Engineer: The target is UPF0102 protein PSPTO_4420 from Pseudomonas syringae pv. tomato: MIPRSTRQQAGREAEAFALQFLQQQGLRLIEQNWLCKRGELDLVMLDGDTVVFVEVRYRRHCGWGGAVESVDFRKQGKLVTAAQLFLQQVSCWADYPCRFDVIAIEGSPGSFDGSTVPLNWIKSAFDS

The starting nanobody, numbered sequentially like the target, is: ELQLVESGGGLVQAGGSLTVSCAASGFTFSSYVMWWSRQAPGKERELVATIKSDGGTNYADTVKGRFTISRDNAKNTLYLQMNSLKPEDTAMYYCARRDRSKITGYYWGQGTQVTVSG

Here is the predicted structure of the unmutated complex.
């Protein structure tokens, strides 16, 4: 069993890696780890004039399942609810085009030191 | 009933100019951020230009300096003036606004085709 603190650190490292990747692609950070009563938004980015809610998914190397790239309906609902609250509270973005993206990362804890970590960016991964 | 009706598209030579327009009804046009998107065959829809209710604008890098978005709130009409047109600008052009009840829900019209030859 992996210690909880090591799992939390791996998740934060994967998120930091995803953020750096998206910034290199020209996206600008609006908010990170935005917390509300109903959930959390990992990254809120700006891609041109589009507000992008990015869910960062991380797993160790697992040889099966596409679950890292997909977000089940319950998680999608939580993300939609959190995004709605974000737009209500940060109203300068409320009427802008929006989308939900997924960044899927595979690797062992600590493997995020190199630029070769497998990363899959799924734009418009689901609709609300 | 909410309606967005784009018009003014057509065939134009590279380097030419064209203005498309969007007639809006069924909502308080002046209170919304409006935008133009475009979709070329086989490609995903891309955001082209936005205009806020206060008149503030923003443009995609691919059209900045060539395209101008504007609105006439008295006529409930959105405009896109396109100058220095390139074959890459060939697309169906849509005006749009967000459906405030959904994050990724939008209202848009049927579109107007812009074809740039040469």
């Amino acid at each position: 069993m992996i210690p909880r603190s090591t799992r939390q650190q791996a998740g934060r490292e994967a998120e930091a890696f995803a953020l750096q990747f998206l910034q290199q692609q020209g996206l600008r950070l609006i908010e990170q780890n935005w917390l509300c009563k109903r959930g959390e938004l990992d990254l809120v980015m700006l891609d041109g004039d589009t507000v992008v809610f990015v869910e960062v998914r991380y797993r160790r190397h697992c040889g099966w399942g596409g679950a890292v790239e997909s977000v089940d309906f319950r998680k999608q609902g939580k993300l939609v609810t959190a995004a709605q609250l974000f737009l209500q509270q940060v109203s300068c973005w409320a009427d802008y085009p929006c989308r939900f993206d997924v960044i899927a990362i595979e690797g062992s804890p600590g493997s995020f030191d190199g630029s070769t970590v497998p990363l899959n960016w799924i734009k418009s991964a689901f609709d609300s | 009933e909410l309606q967005l009706v784009e018009s003014g598209g057509g065939l134009v030579q590279a380097g030419g100019s064209l203005t498309v327009s969007c007639a809006a009804s069924g909502f308080t046009f002046s209170s919304y951020v409006m935008w133009w998107s475009r979709q070329a065959p086989g490609k995903e829809r891309e955001l082209v230009a936005t205009i806020k209710s206060d008149g503030g604008t923003n443009y995609a890098d691919t059209v900045k300096g060539r395209f101008t978005i504007s609105r006439d709130n008295a006529k409930n009409t959105l405009y896109l003036q396109m100058n220095s047109l390139k074959p890459e600008d060939t697309a169906m052009y849509y005006c749009a606004r967000r459906d405030r009840s959904k994050i990724t829900g939008y209202y848009w019209g049927q579109g107007t085709q812009v074809t740039v030859s040469g």

Analyst: All structures and binding effects here come from a model's predictions, with nothing measured.

Engineer: Would K102->R in the binder's CDR3 make the complex more or less stable?

Analyst: About equally stable, by prediction. Lysine only grazes target S128, and arginine does the same with the same charge. The starting sequence remains the working design.

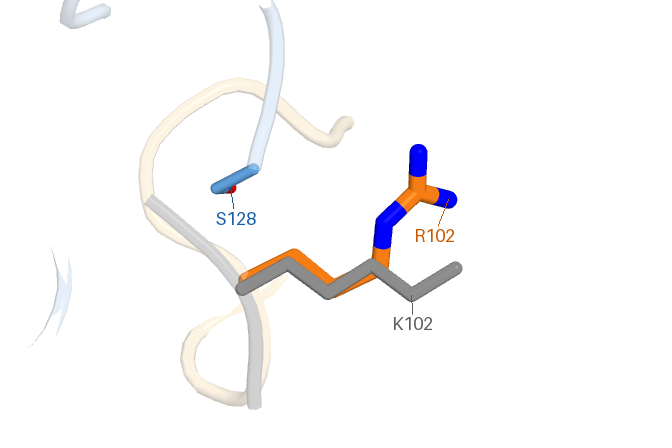
Binder K102->R beside target S128, with the old side chain gray, the new one orange and the target blue. The close-ups each come from a single predicted structure, whose polar contacts are dashed; some don't hold up in repeat predictions, and the text doesn't count them.

Engineer: Is the candidate with K52->W in CDR2 predicted to be the better binder?

Analyst: No, predicted worse. Lysine rests against target Y96, whereas the tryptophan candidate cannot be placed reliably. A bulky, uncharged ring may fit poorly here.

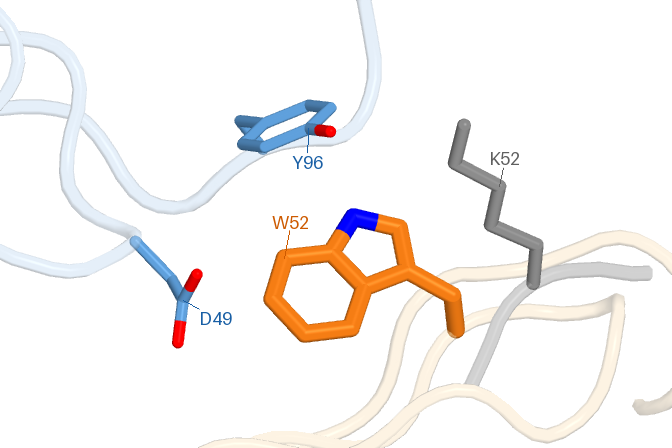
Binder K52->W with target D49 and Y96.

Engineer: Claim: W35->T in CDR1 improves on the working design. Agree or disagree?

Analyst: Disagree; it is expected to bind worse. Tryptophan lies against target P97, and threonine leaves the binding geometry uncertain. Aromatic faces pair well with proline rings, and threonine probably cannot replace that surface.

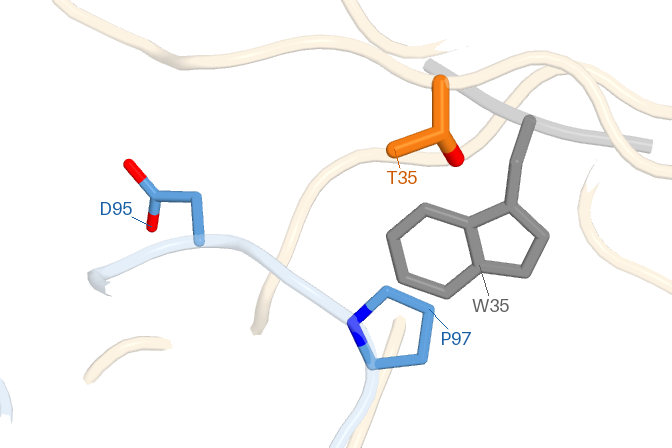
Binder W35->T with target D95 and P97.

Engineer: Is the candidate with S101->D in CDR3 a stronger binder?

Analyst: No, it is modelled to bind about as well. Serine brushes target Q84, while aspartate hydrogen-bonds to it through its own backbone, and binder R98 gains contact with target P97. These additions bring no evident benefit, so serine stays.

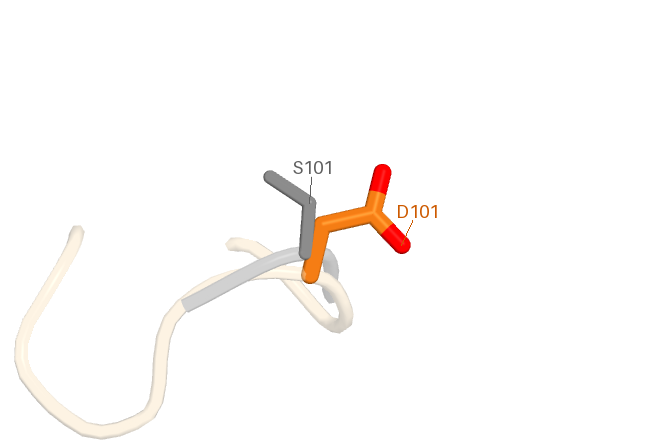
Binder S101->D, with no target residue drawn.

Engineer: In what direction, if any, would I103->Q in CDR3 move binding?

Analyst: Predicted binding stays put. Isoleucine nestles against target F53, A83, Q84, C98, F100 and S128, and its backbone hydrogen-bonds to S128. Glutamine merely skims Q84, and binder T104 loses its bond to the target's S128 backbone. The contacts do not explain why this costs so little. Isoleucine is retained.

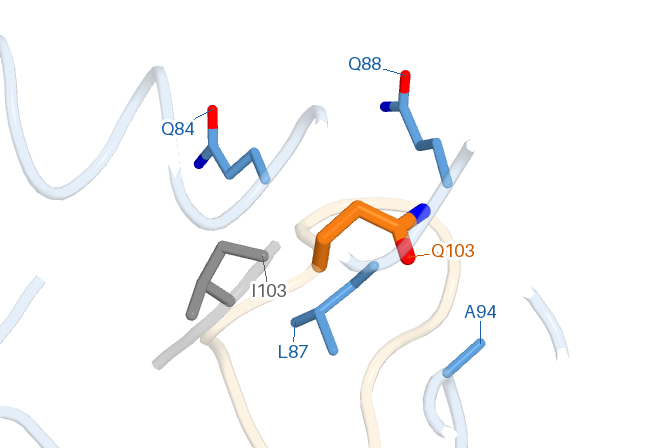
Binder I103->Q with target Q84, L87, Q88 and A94, the old binder laid onto the new pose.

Engineer: Does R100->H in CDR3 make this a weaker binder?

Analyst: Not weaker, just equivalent in the prediction. Arginine's salt bridge with target D95 gives way to hydrogen bonds from histidine to D95 and the target's A94 backbone. These plausibly compensate, and the working design is unchanged.

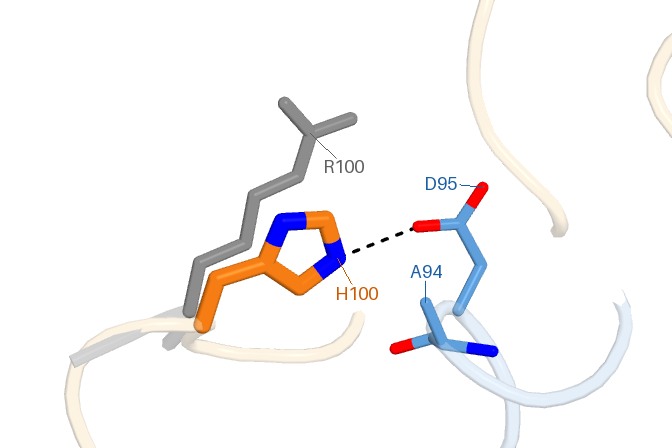
Binder R100->H with target A94 and D95.

Engineer: With R98->Y in CDR3, would the complex be more or less stable?

Analyst: Less stable, as computed. Arginine hydrogen-bonds to the backbone of target A94 and lies along target D95 and Y96. No dependable arrangement emerges for tyrosine, which may lack the flexible reach and positive charge this spot favors.

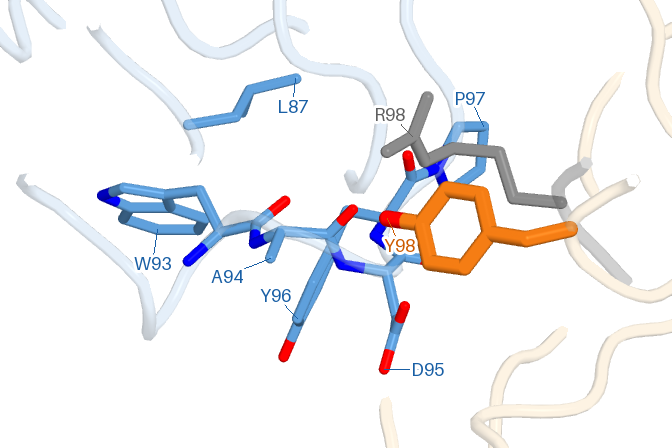
Binder R98->Y laid onto the earlier design's pose, with target L87 and W93 through P97.

Engineer: Is the K52->Y candidate predicted to be the better binder?

Analyst: No, predicted worse. Lysine's contact with target Y96 is exchanged for an uncertain placement. Together with the tryptophan result, this suggests that aromatic rings do not suit this CDR2 position, despite the neighboring target tyrosine.

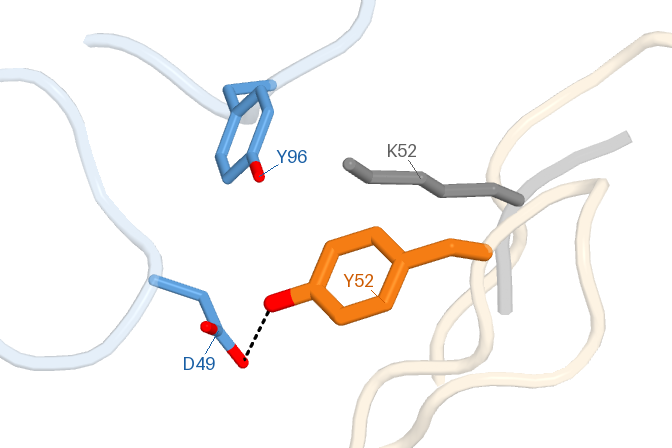
Binder K52->Y with target D49 and Y96.

Engineer: Claim: Y106->L in CDR3 beats the working design. Agree or disagree?

Analyst: Disagree; predicted binding is about equal. Tyrosine leans on target P97 and hydrogen-bonds to the target's C98 backbone, while leucine holds no consistent contact. Those interactions may contribute little overall, though tyrosine stays.

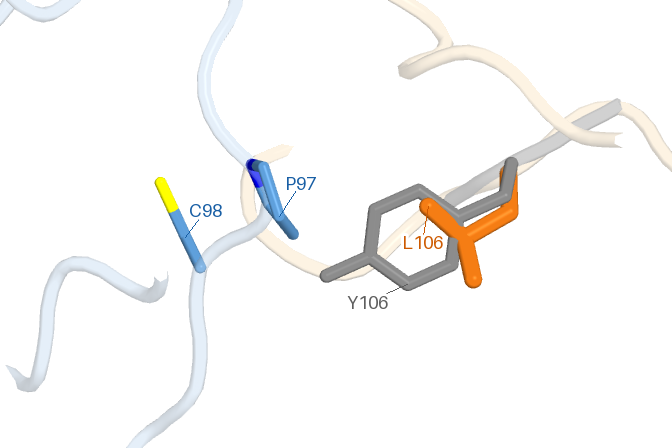
Binder Y106->L with target P97 and C98.

Engineer: Is the K52->R candidate a stronger binder?

Analyst: Yes, predicted stronger. Arginine preserves the contact with target Y96 and adds a salt bridge to target D49. Its longer side chain and broad charged tip probably reach the carboxylate more readily than lysine does. This becomes the working design.

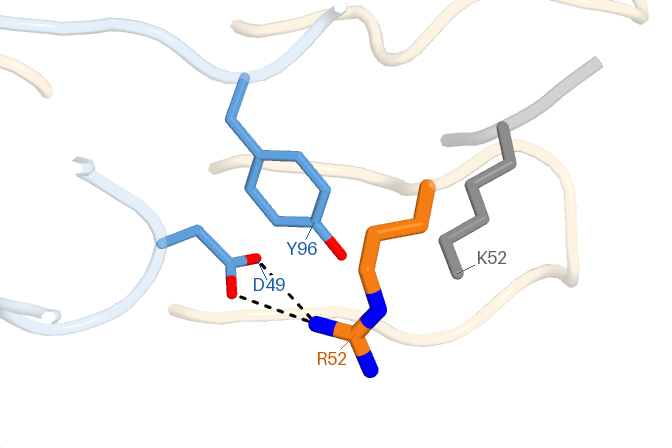
Binder K52->R with target D49 and Y96.

Engineer: Which way, if any, would T104->L in CDR3 move binding?

Analyst: Upward, in the model. Threonine touches target F100 and hydrogen-bonds with target S128. Leucine gives up those bonds and packs against target C98, F100 and S128, while binder I103 loses target F53, A83 and C98. A larger nonpolar side chain at 104 seems to suit this largely hydrophobic patch. L104 joins R52 in the working design.

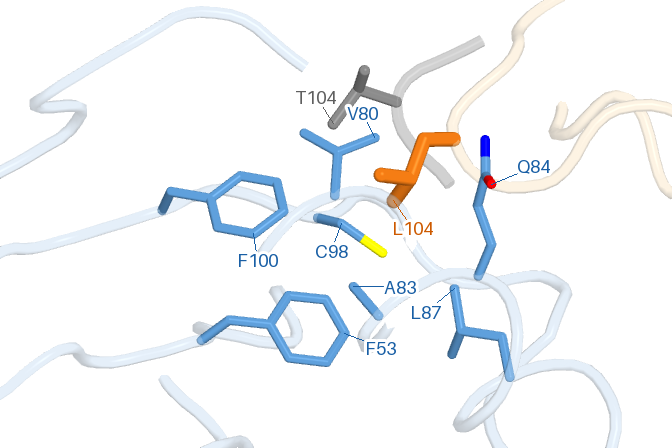
Binder T104->L with target F53, V80, A83, Q84, L87, C98 and F100, the old binder laid onto the new pose.

Engineer: Does V33->Y in CDR1 weaken binding?

Analyst: Yes, it is predicted to be weaker. Both side chains contact target D95 and Y96. Elsewhere, binder L47 gains contact with target P97, and binder Y32 loses target D95. The larger ring may shift the binder unfavorably, so valine stays.

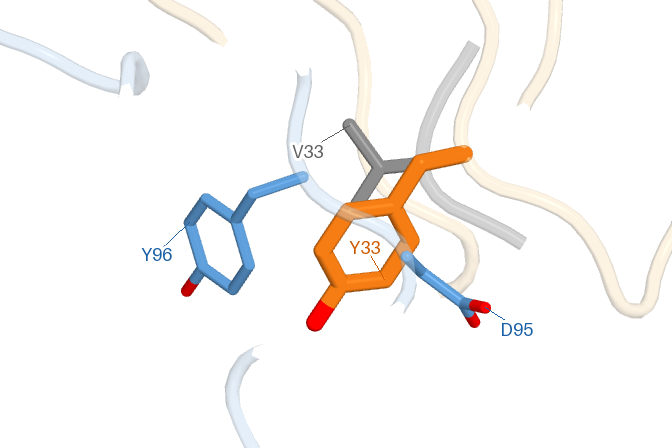
Binder V33->Y with target D95 and Y96.

Engineer: If I103->T went into the binder, would the complex be more or less stable?

Analyst: About equally stable, as modelled. In the working design, isoleucine now rests only on target Q84. Threonine keeps that contact and adds a hydrogen bond to it, perhaps merely replacing bonds to water. The substitution is not carried forward.

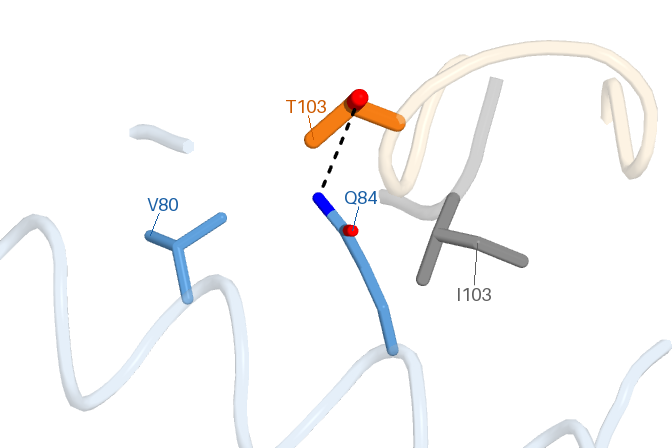
Binder I103->T with target V80 and Q84, the old binder laid onto the new pose.

Engineer: Is the candidate with S31->Y in CDR1 predicted to be the better binder?

Analyst: Yes, predicted better. Serine scarcely reaches target D95, and tyrosine has no persistent target contact. Over in CDR3, R100 gains contact with target A94, and L104 gains target A83 while losing C98. The benefit may be indirect, since tyrosine's own contacts cannot explain it. Y31 enters the working design.

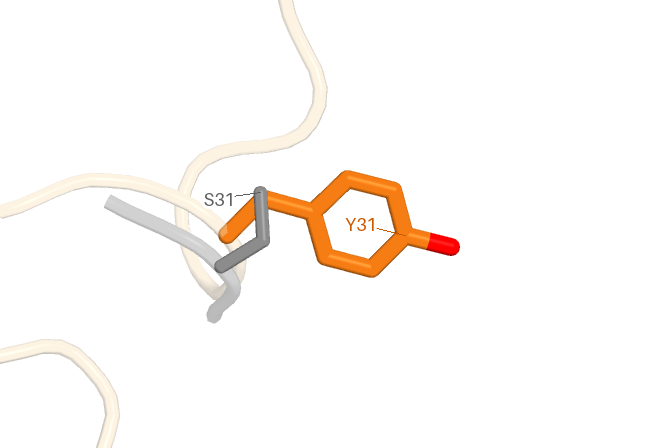
Binder S31->Y, with no target residue close enough to draw.

Engineer: Claim: L104->T improves on this working design. Agree or disagree?

Analyst: Disagree; it is computed to bind worse. Leucine contacts target V80, A83, Q84, F100 and S128, and its backbone hydrogen-bonds to Q84. Threonine keeps F100 and restores the hydrogen bonds with S128. Binder I103 regains target F53, A83 and C98, while binder R100 loses target A94. Leucine's packing again appears to outweigh the polar bonds, so it stays.

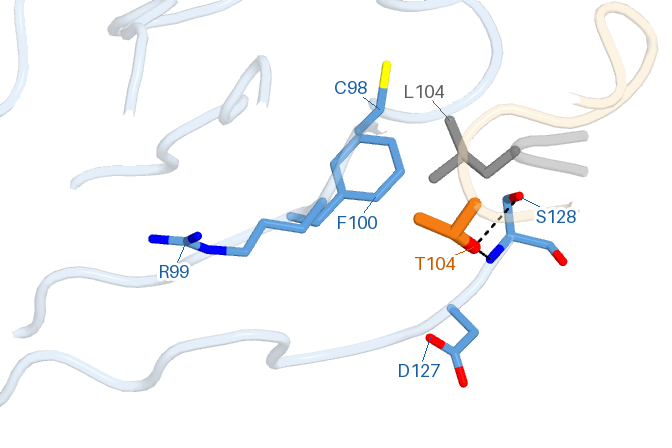
Binder L104->T with target C98, R99, F100, D127 and S128, the old binder laid onto the new pose.

Engineer: Is the R98->L candidate a stronger binder?

Analyst: No, it is predicted to be far weaker. Arginine bonds to the target's A94 backbone and lies against D95 and Y96, whereas the leucine candidate has no trustworthy placement. As with tyrosine, losing a long, positively charged hydrogen-bond donor is a likely cause.

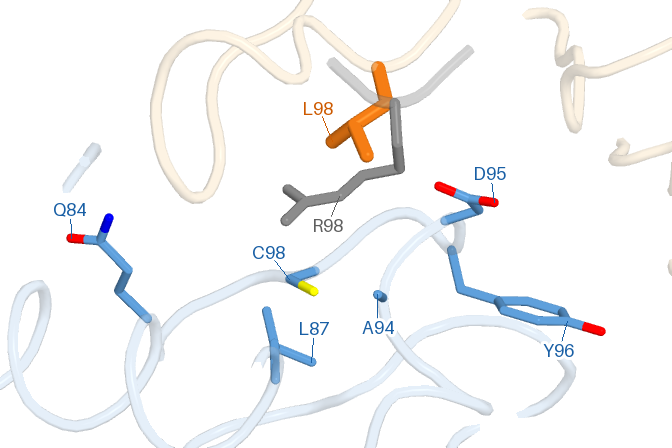
Binder R98->L with target Q84, L87, A94, D95, Y96 and C98.

Engineer: In what direction, if any, would V33->D move binding?

Analyst: Sharply downward, by prediction. Valine sits against target D95 and Y96, and with aspartate the model cannot settle on a bound arrangement. A negative charge beside D95 would probably be repelled, and would be costly to bury.

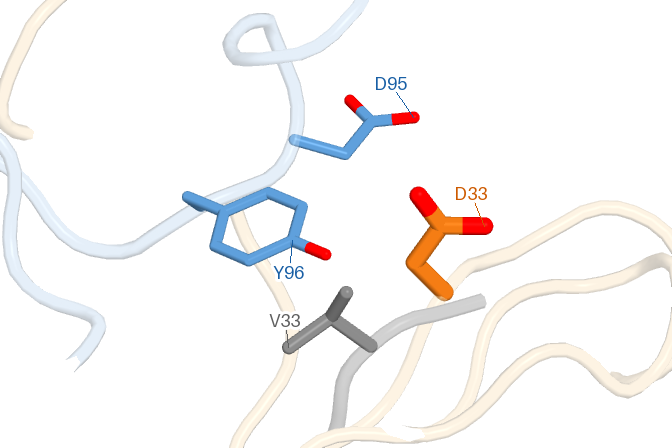
Binder V33->D with target D95 and Y96.

Engineer: Which candidate ranks best overall?

Analyst: The one carrying S31->Y, K52->R and T104->L. It is predicted to bind far better than the start, with moderate confidence in the modelled interface. Its sequence is: ELQLVESGGGLVQAGGSLTVSCAASGFTFSYYVMWWSRQAPGKERELVATIRSDGGTNYADTVKGRFTISRDNAKNTLYLQMNSLKPEDTAMYYCARRDRSKILGYYWGQGTQVTVSG

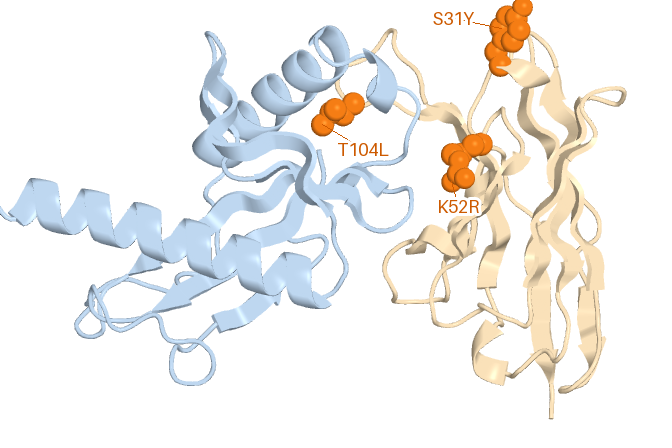
The whole final complex, with the target pale blue, the binder pale orange and the side chains that differ from the start as orange spheres.

Engineer: What does this target want from a binder?

Analyst: The predictions favor arginines near the target's acidic loops: binder R52 bridging to target D49, and binder R98 along target A94 to Y96. They also favor a compact nonpolar valine at binder 33 against target D95 and Y96, tryptophan at 35 against target P97, and leucine at 104 on the helix and strand patch around target V80, A83 and F100. Tyrosine is preferred to serine at binder 31, for unclear reasons.

Binder positions 100 to 103 and 106 tolerate the individual substitutions tried, sometimes despite lost contacts. Binder T50 and N58 also meet target D49, but their importance is untested. The predictions argue against aromatic rings at binder 52, tyrosine or threonine in place of V33 or W35 respectively, threonine at 104 and tyrosine at 98, and most strongly against leucine at 98 and aspartate at 33.